The binder covered a largely helical surface of a 23S rRNA (pseudouridine1915-N3)-methyltransferase from DPANN archaea, where aromatic and aliphatic side chains lay among charged ones. All structures and binding verdicts here came from computation, not experiment.

Target sequence, possibly one domain of the enzyme: MKVRVFCVGRLKEEFYREACAEYVKRLNRVEVIELRDSTPEGEAEEILKRLKDDFLVVLDETGEEKTSEGFAQFIGGRSGGITFVIGGPDGTSDKLKKRANLMMSMSKMTFPHELARLVLLEQVYRAQMINQNRKYHR

Starting minibinder, 70 residues: NDDNAGAFNDQTISLLGELFSALLNPTQEGRERVERKVEAAGLKAKLWRKLFQNSFAELRRQLAKIAAAQ

The two are predicted to dock like this:
Amino acid sequence: MKVRVFCVGRLKEEFYREACAEYVKRLNRVEVIELRDSTPEGEAEEILKRLKDDFLVVLDETGEEKTSEGFAQFIGGRSGGITFVIGGPDGTSDKLKKRANLMMSMSKMTFPHELARLVLLEQVYRAQMINQNRKYHR
Amino acid sequence: NDDNAGAFNDQTISLLGELFSALLNPTQEGRERVERKVEAAGLKAKLWRKLFQNSFAELRRQLAKIAAAQ
Repeated sequence: MKVRVFCVGRLKEEFYREACAEYVKRLNRVEVIELRDSTPEGEAEEILKRLKDDFLVVLDETGEEKTSEGFAQFIGGRSGGITFVIGGPDGTSDKLKKRANLMMSMSKMTFPHELARLVLLEQVYRAQMINQNRKYHR
Repeated sequence: NDDNAGAFNDQTISLLGELFSALLNPTQEGRERVERKVEAAGLKAKLWRKLFQNSFAELRRQLAKIAAAQ
């Protein structure tokens, strides 16, 4: 199934750029879209304009945590597209949060936004490996 | 596989997977295993420290809260 990831801003660190690019190269049907850093409201408008019928997941530390197996079941169980949103330093707007079909947390720990992007891509990769019954997950 | 400045390989991806497993579900054994593998792989210490130590500070806080609750 198709997965989209909206992220605010560019990756500044070479390590994050290379690591994220490698995961995207290995991922099946995953697109990463970088939004220009603006206001949470402006970012939400851009996302909602492009969302179409996708299931909208907003990443937020107050959101629901999933195990790697639970996340794989979530990804594999959807017939339609899934759009993930990683907000910028100022977070996501209330408008976007109200439109979310799921508010999700990857961890109770707070991650810098560049690390959050890498962690999400790794978790999507892990989910694909689980769903394909391939060695990777522990 | 010390060449992560230009490309990542299967070994590096596997190591990152183990790192993120240890960061998301921290245990003492998992952390120590990752630290040994990072040292053996010769990853750039500056980038690794930035990624790992910032997350470790939060990991240490969470572990301290769990220990205090017991």

On the binder's first helix, Phe8, Ile13 and Leu16 lay along the target stretch from Phe15 to Arg26, while Phe20 and Leu24 covered a hydrophobic patch around target Val119. Binder Asp10 formed a salt bridge with target Arg26, and the backbone of binder Gly17 hydrogen-bonded to target Arg126. From the third helix, Leu51 reached target Phe15.

Each variant was built on the working design, the best so far, and replaced it only if predicted to bind better. Mutated positions always belong to the binder.

## Variant 1: positions 10 and 18

With Asp10 to Met and Glu18 to Arg, the working design was predicted to remain the better binder. The variant could not be placed reliably. Methionine cannot keep the salt bridge to target Arg26, and Arg18 brought positive charge near target Arg138, so either mutation could have been responsible.

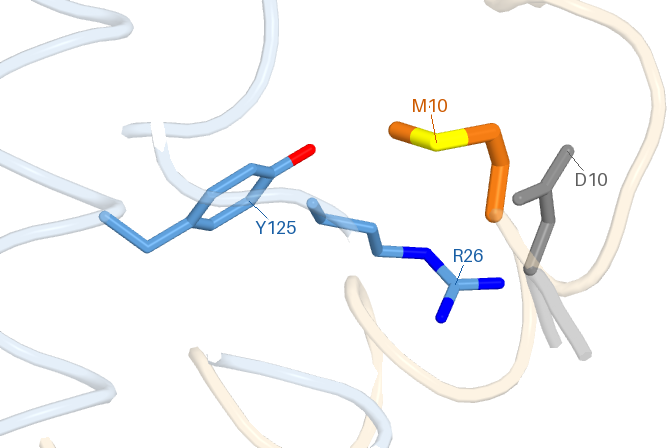
Asp10 to Met beside target Arg26 and Tyr125, with the old side chain gray, the new one orange and target residues blue. Dashes in these pictures mark polar contacts in a single prediction; some don't hold up in repeat predictions, and the text doesn't count them.

## Variant 2: position 51

The Leu51 to Tyr variant, modelled with the target, seemed no different as a binder. Leucine had rested against target Phe15, whereas tyrosine only grazed it. The larger ring was apparently tolerated without adding useful packing.

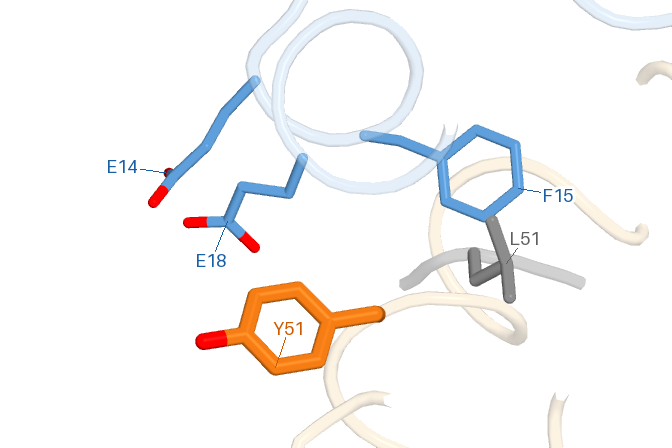
Leu51 to Tyr near target Glu14, Phe15 and Glu18, with the old binder laid onto the new pose.

## Variant 3: positions 24 and 59

For Leu24 to Ile with Leu59 to Asp, estimated affinity was close to the working design's. Leu24 had nestled against target Phe111, Val119 and Gln123, but isoleucine merely brushed Met106, Ser107 and Gln123. Asp59 met target Met109, where leucine had made no steady contact, so loss and gain may have cancelled.

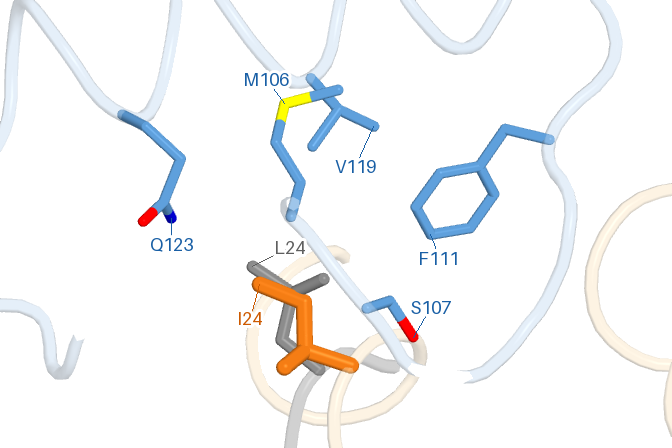
Leu24 to Ile among target Met106, Ser107, Phe111, Val119 and Gln123.

## Variant 4: positions 20 and 59

With Phe20 to Asn and Leu59 to Ser, the target was expected to be held about equally tightly. Asparagine kept target Val119 and Glu122 but lost Leu115 and Leu118, and serine skimmed target Met109. Binder Leu23 and Leu24 picked up target Leu115 and Met106 respectively, perhaps compensating for the missing ring.

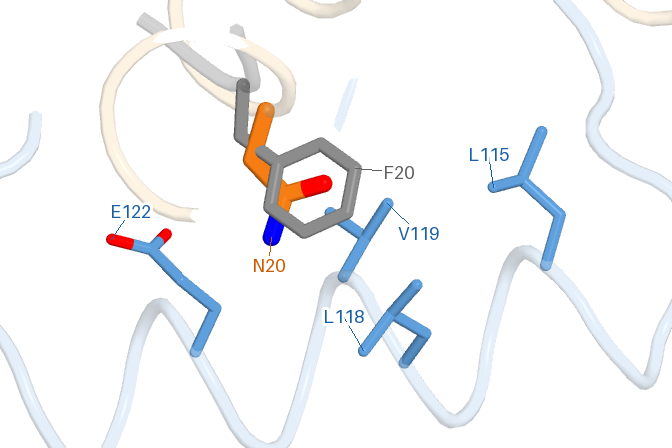
Phe20 to Asn facing target Leu115, Leu118, Val119 and Glu122.

## Variant 5: positions 13 and 16

Introducing Ile13 to Trp and Leu16 to Tyr decreased predicted affinity. No dependable binding mode emerged. Both original side chains had leaned on target Tyr23, with Ile13 also touching Glu22, Arg26 and Tyr125. Aromatic replacements may have overfilled this space, though their effects could not be separated.

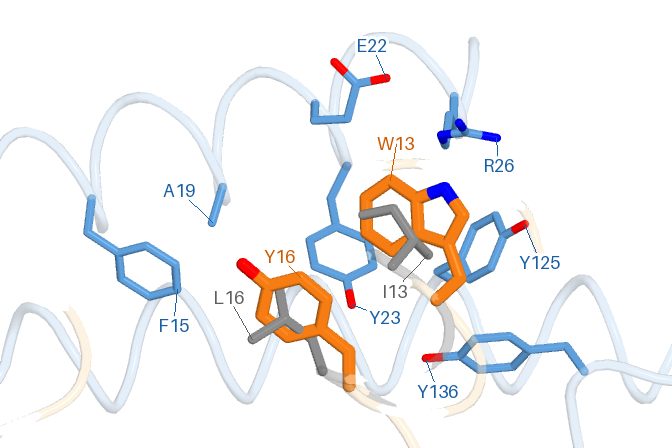
Ile13 to Trp and Leu16 to Tyr near target Ala19, Glu22, Tyr23, Arg26 and Tyr125.

## Variant 6: positions 9 and 51

Asn9 to His with Leu51 to Trp was predicted to match the working design. Asn9 had only grazed target Arg26, while histidine lay against target Glu22 and hydrogen-bonded to it. However, Trp51 scarcely reached target Phe15, and binder Phe8 lost target Glu18, Ala19 and Glu22, plausibly offsetting the new bond.

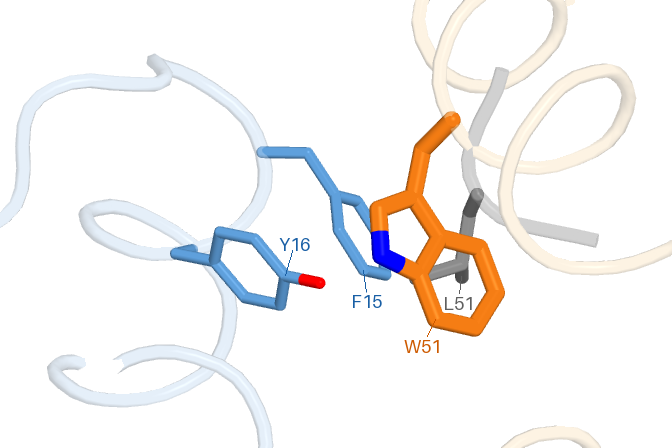
Leu51 to Trp near target Phe15 and Tyr16, with the old binder laid onto the new pose.

## Variant 7: position 18

In the model, the Glu18 to Ser variant appeared to bind about as well as the working design. Glutamate had no steady partner, and serine made only glancing contact with target Arg126 and Arg138. The binder shifted, bringing its Leu24 onto target Met106 and its Arg33 onto Arg138. Glutamate seemed dispensable at this stage.

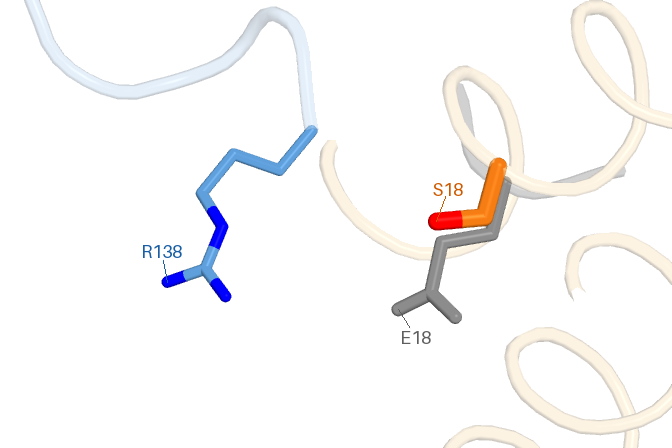
Glu18 to Ser near target Arg138.

## Variant 8: positions 13 and 17

Affinity with Ile13 to Trp and Gly17 to Trp was estimated to be lower than the working design's. The variant's position on the target was uncertain. Ile13 had sat against target Tyr23 and its neighbours, and Gly17 had come close enough for its backbone to bond to target Arg126. Either bulky indole could have pushed the helix away.

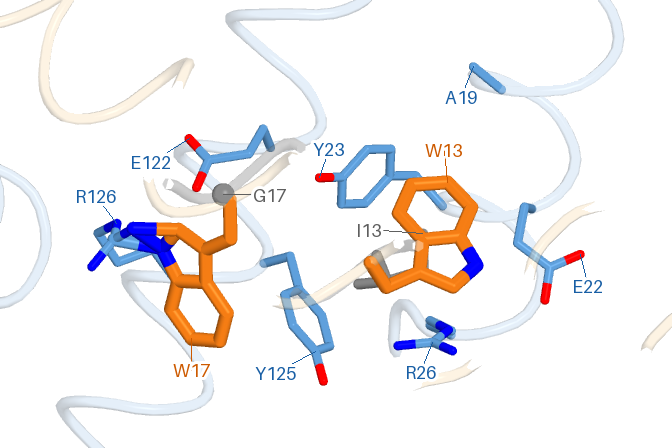
Ile13 to Trp and Gly17 to Trp near target Glu22, Tyr23, Arg26, Tyr125 and Arg126.

## Variant 9: positions 6 and 18

Gly6 to Val with Glu18 to Arg gave a weaker predicted hold on the target. The model settled on no trustworthy arrangement, although Gly6 had only brushed target Glu18 and binder Glu18 had lacked a partner. Arg18 also appeared in variant 1, suggesting repulsion from target Arg138, but it was never tested alone.

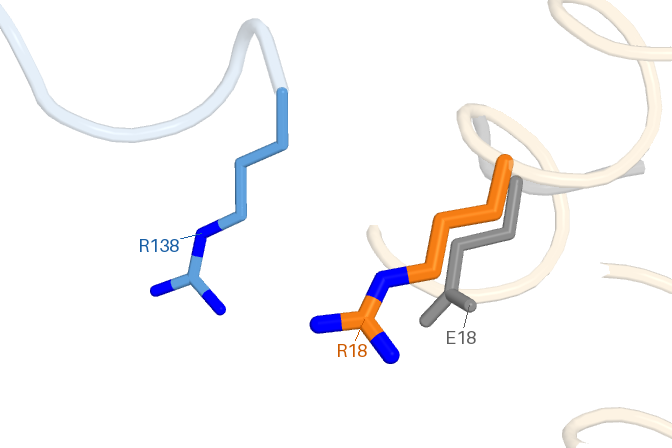
Glu18 to Arg near target Arg138.

## Variant 10: positions 23 and 47

Introducing Leu23 to Val and Leu47 to Ile left computed affinity essentially unchanged. Position 23 traded a faint touch on target Met109 for packing against Phe111, while position 47 had no steady contact before or after. Both mutations preserved aliphatic character, which probably made them easy to accommodate.

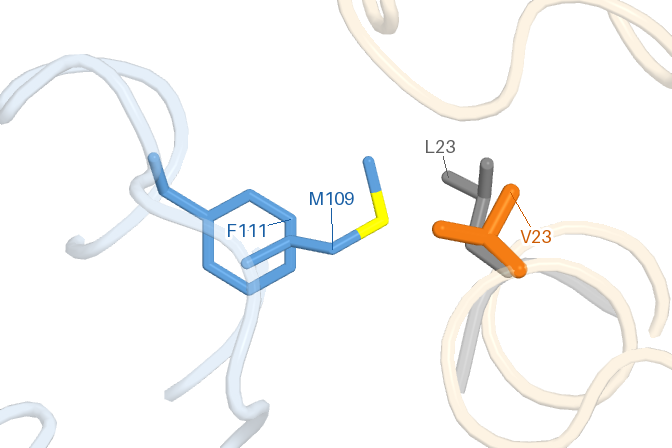
Leu23 to Val beside target Met109 and Phe111.

## Variant 11: positions 55 and 62

With Ser55 to Leu and Gln62 to Glu, the working design was predicted to be far outperformed, and both mutations were carried forward. Ser55 had lacked steady contact, whereas leucine lightly touched target Tyr16 and Leu115. Glu62 settled against target Met109, which glutamine had only skimmed.

The binder also shifted. Its Leu47 met target Glu14 and its Lys50 and Asn54 met target Phe15, while its Leu24 left target Val119. The gain probably came from this broader engagement of the third helix, but neither mutation could be credited alone.

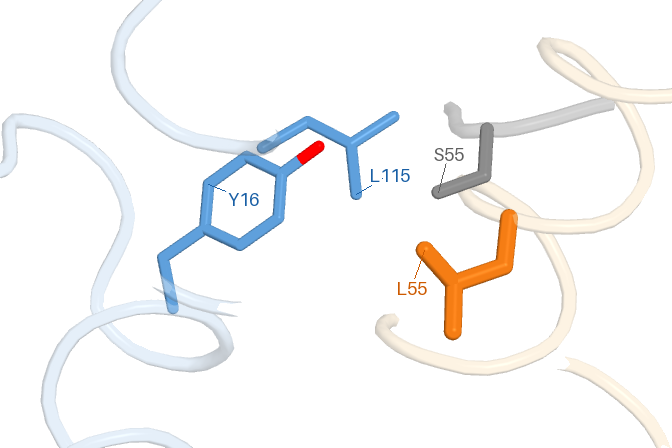
Ser55 to Leu near target Tyr16 and Leu115, with the old binder laid onto the new pose.

## Variant 12: position 17

The Gly17 to Leu variant was modelled as a far weaker binder. No reliable complex remained in place of the one in which glycine's backbone bonded to target Arg126. This single mutation, consistent with the earlier tryptophan, suggested that the helix passed too close to the target here to fit a large side chain.

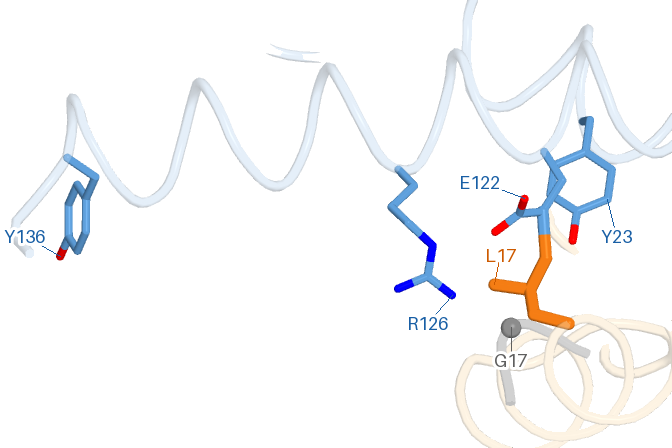
Gly17 to Leu among target Tyr23, Glu122, Arg126 and Tyr136.

## Variant 13: position 8

The estimated affinity of the Phe8 to Val variant was higher, and it became the working design. Valine kept contact with target Glu22 but lost the backbone hydrogen bond to Arg26. Binder Trp48 now lay against target Ala19 and Glu22, although binder Glu58 left target Pro112. Removing the ring may have made room for the tryptophan.

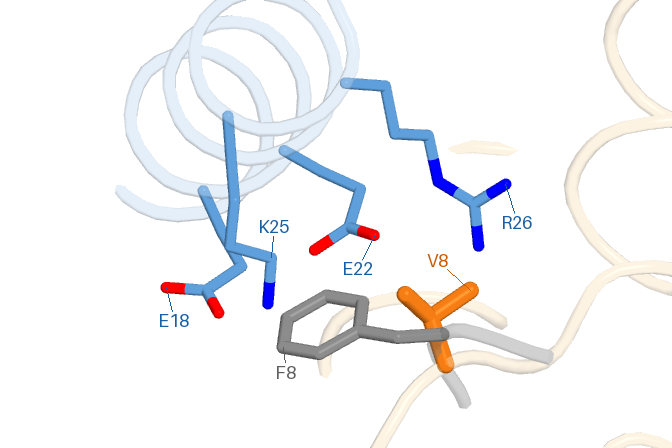
Phe8 to Val near target Glu18, Glu22, Lys25 and Arg26.

## Variant 14: positions 18 and 59

With Glu18 to Asp and Leu59 to Phe, the target was expected to be held more weakly. By now binder Glu18 formed a salt bridge with target Arg138, which the shorter aspartate did not make in this model. Position 59 had no steady contact either way, and binder Leu24 lost target Phe111 and Gln123. Either loss might have contributed.

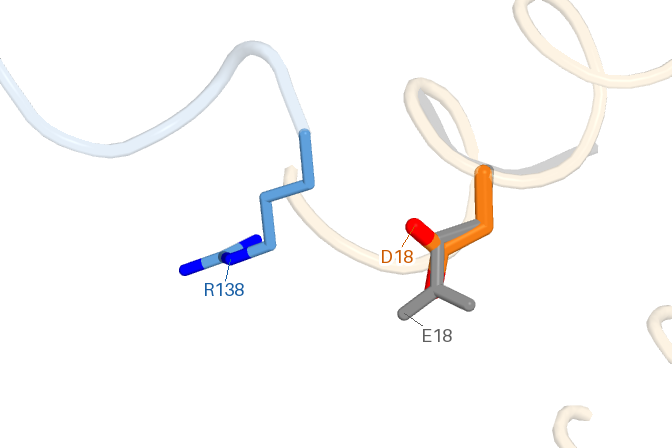
Glu18 to Asp near target Arg138.

## Variant 15: positions 51 and 58

Introducing Leu51 to Asn and Glu58 to Asp sharply decreased predicted affinity. Asn51 kept target Phe15 but lost Tyr16, and position 58 exchanged packing on target Leu115 for a hydrogen bond to Tyr16. The binder moved: its Val8 gained target Phe15, Glu18 and Ala19, but its Leu47 left Glu14 and Phe15, and its Ser21 lost a hydrogen bond to Arg126. Shorter polar side chains may have unseated the third helix.

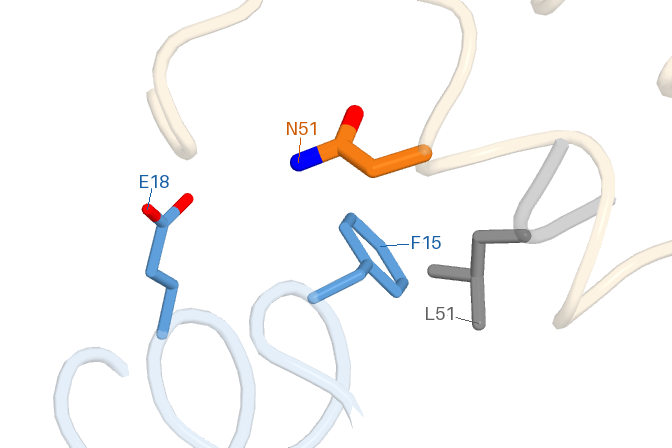
Leu51 to Asn near target Phe15 and Glu18, with the old binder laid onto the new pose.

## Variant 16: positions 18 and 51

Against Glu18 to Asp with Leu51 to Thr, the working design was predicted to be much the better binder. Here aspartate kept the salt bridge to target Arg138, and threonine still touched target Phe15 and Tyr16. Yet binder Trp48 lost target Glu18, Ala19 and Glu22. Together with variant 15, this hinted that position 51 needed hydrophobic bulk, although both variants carried another mutation.

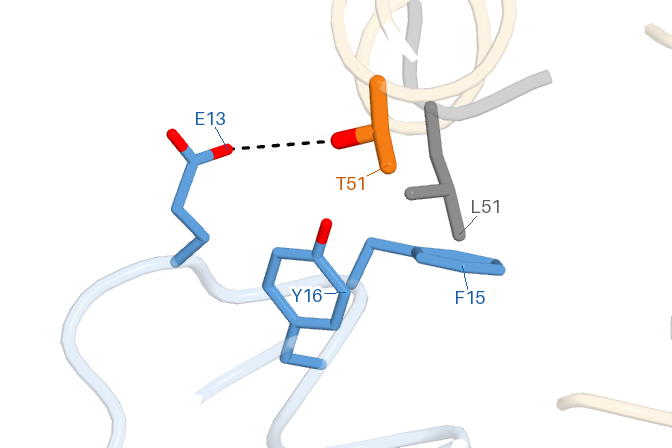
Leu51 to Thr near target Glu13, Phe15 and Tyr16, with the old binder laid onto the new pose.

## Variant 17: positions 12 and 59

The Thr12 to Val and Leu59 to Phe variant seemed a stronger binder in the model and became the working design. Neither position had steady target contact before or after. Elsewhere, binder Asn9 gained packing and a hydrogen bond with target Glu22 as Val8 and Trp48 left it, Leu51 reached target Ala19, and Ser21 lost its bond to target Arg126. The contacts did not clearly explain the gain, and Phe59 had also been present in the weaker variant 14.

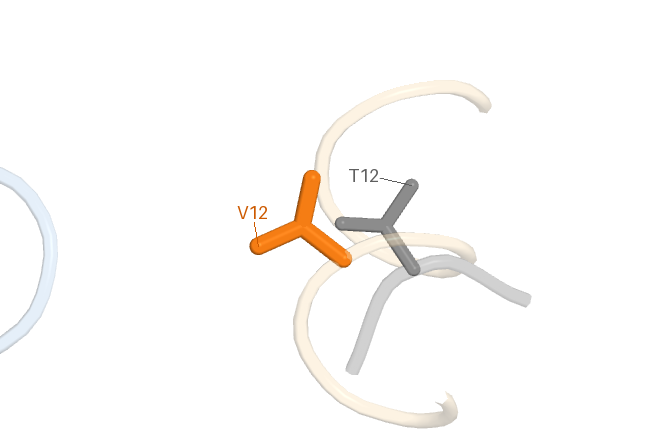
Thr12 to Val, with no target residue close enough to be drawn.

## Variant 18: positions 21 and 58

For Ser21 to Ala with Glu58 to His, estimated affinity stayed close to the working design's. Alanine, like serine, only grazed target Arg126. Histidine kept glutamate's contacts with target Pro112 and Leu115 and added a hydrogen bond to the Thr110 backbone. Binder Leu23 left target Phe111 and Leu51 left target Ala19, perhaps balancing this and new contacts at binder positions 23, 55 and 59.

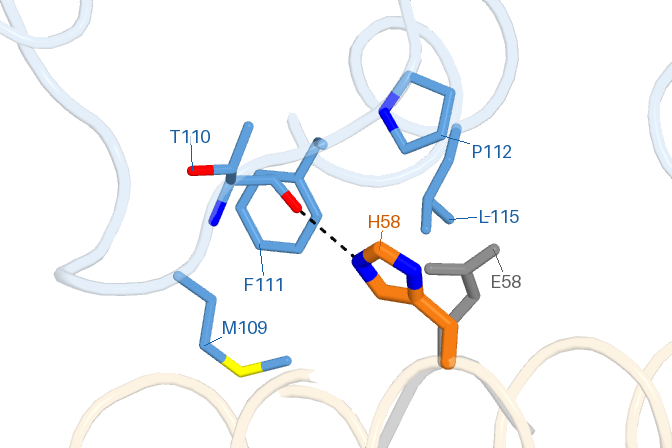
Glu58 to His beside target Met109, Thr110, Phe111, Pro112 and Leu115.

## What the target wanted

The best design was variant 17, carrying Phe8 to Val, Thr12 to Val, Ser55 to Leu, Leu59 to Phe and Gln62 to Glu. It was predicted to bind far better than the start, with a confidently modelled interface.

Final sequence: NDDNAGAVNDQVISLLGELFSALLNPTQEGRERVERKVEAAGLKAKLWRKLFQNLFAEFRRELAKIAAAQ

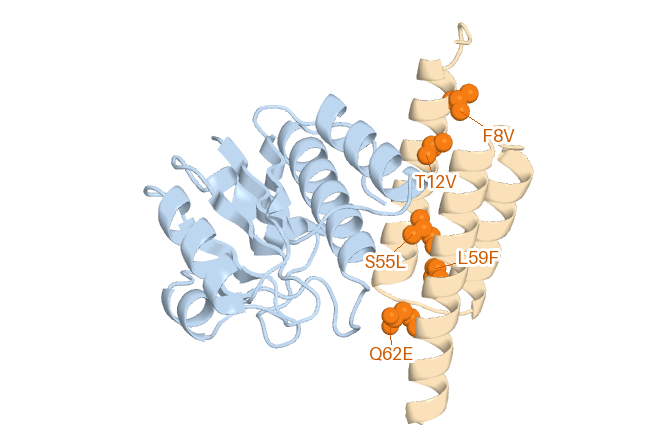
The final complex, with the target pale blue, the binder pale orange and side chains that differ from the start as orange spheres.

On the first helix, the predictions favored glycine at 17, close to target Arg126, aliphatic Ile13 and Leu16 against target Tyr23, and valine over phenylalanine at 8. Binder Asn9 and Asp10 supplied polar partners for target Glu22 and Arg26. Phe20 and Leu23 covered the hydrophobic patch, though both tolerated smaller replacements early on.

On the third helix, the predictions favored broad contact. Binder Leu47, Lys50, Leu51 and Asn54 gathered around target Phe15, with Trp48 on target Ala19 and Asn54 hydrogen-bonded to target Tyr16. Binder Glu58 and Glu62 laid their long side chains against target Pro112, Leu115 and Met109. Leu55 with Glu62, and Val12 with Phe59, were supported only as pairs.

The clearest thing to avoid was bulk at position 17. Less certainly, because the mutations came in pairs, the predictions disfavored large aromatics at 13 and 16, methionine at 10, arginine or aspartate at 18, and small polar side chains at 51.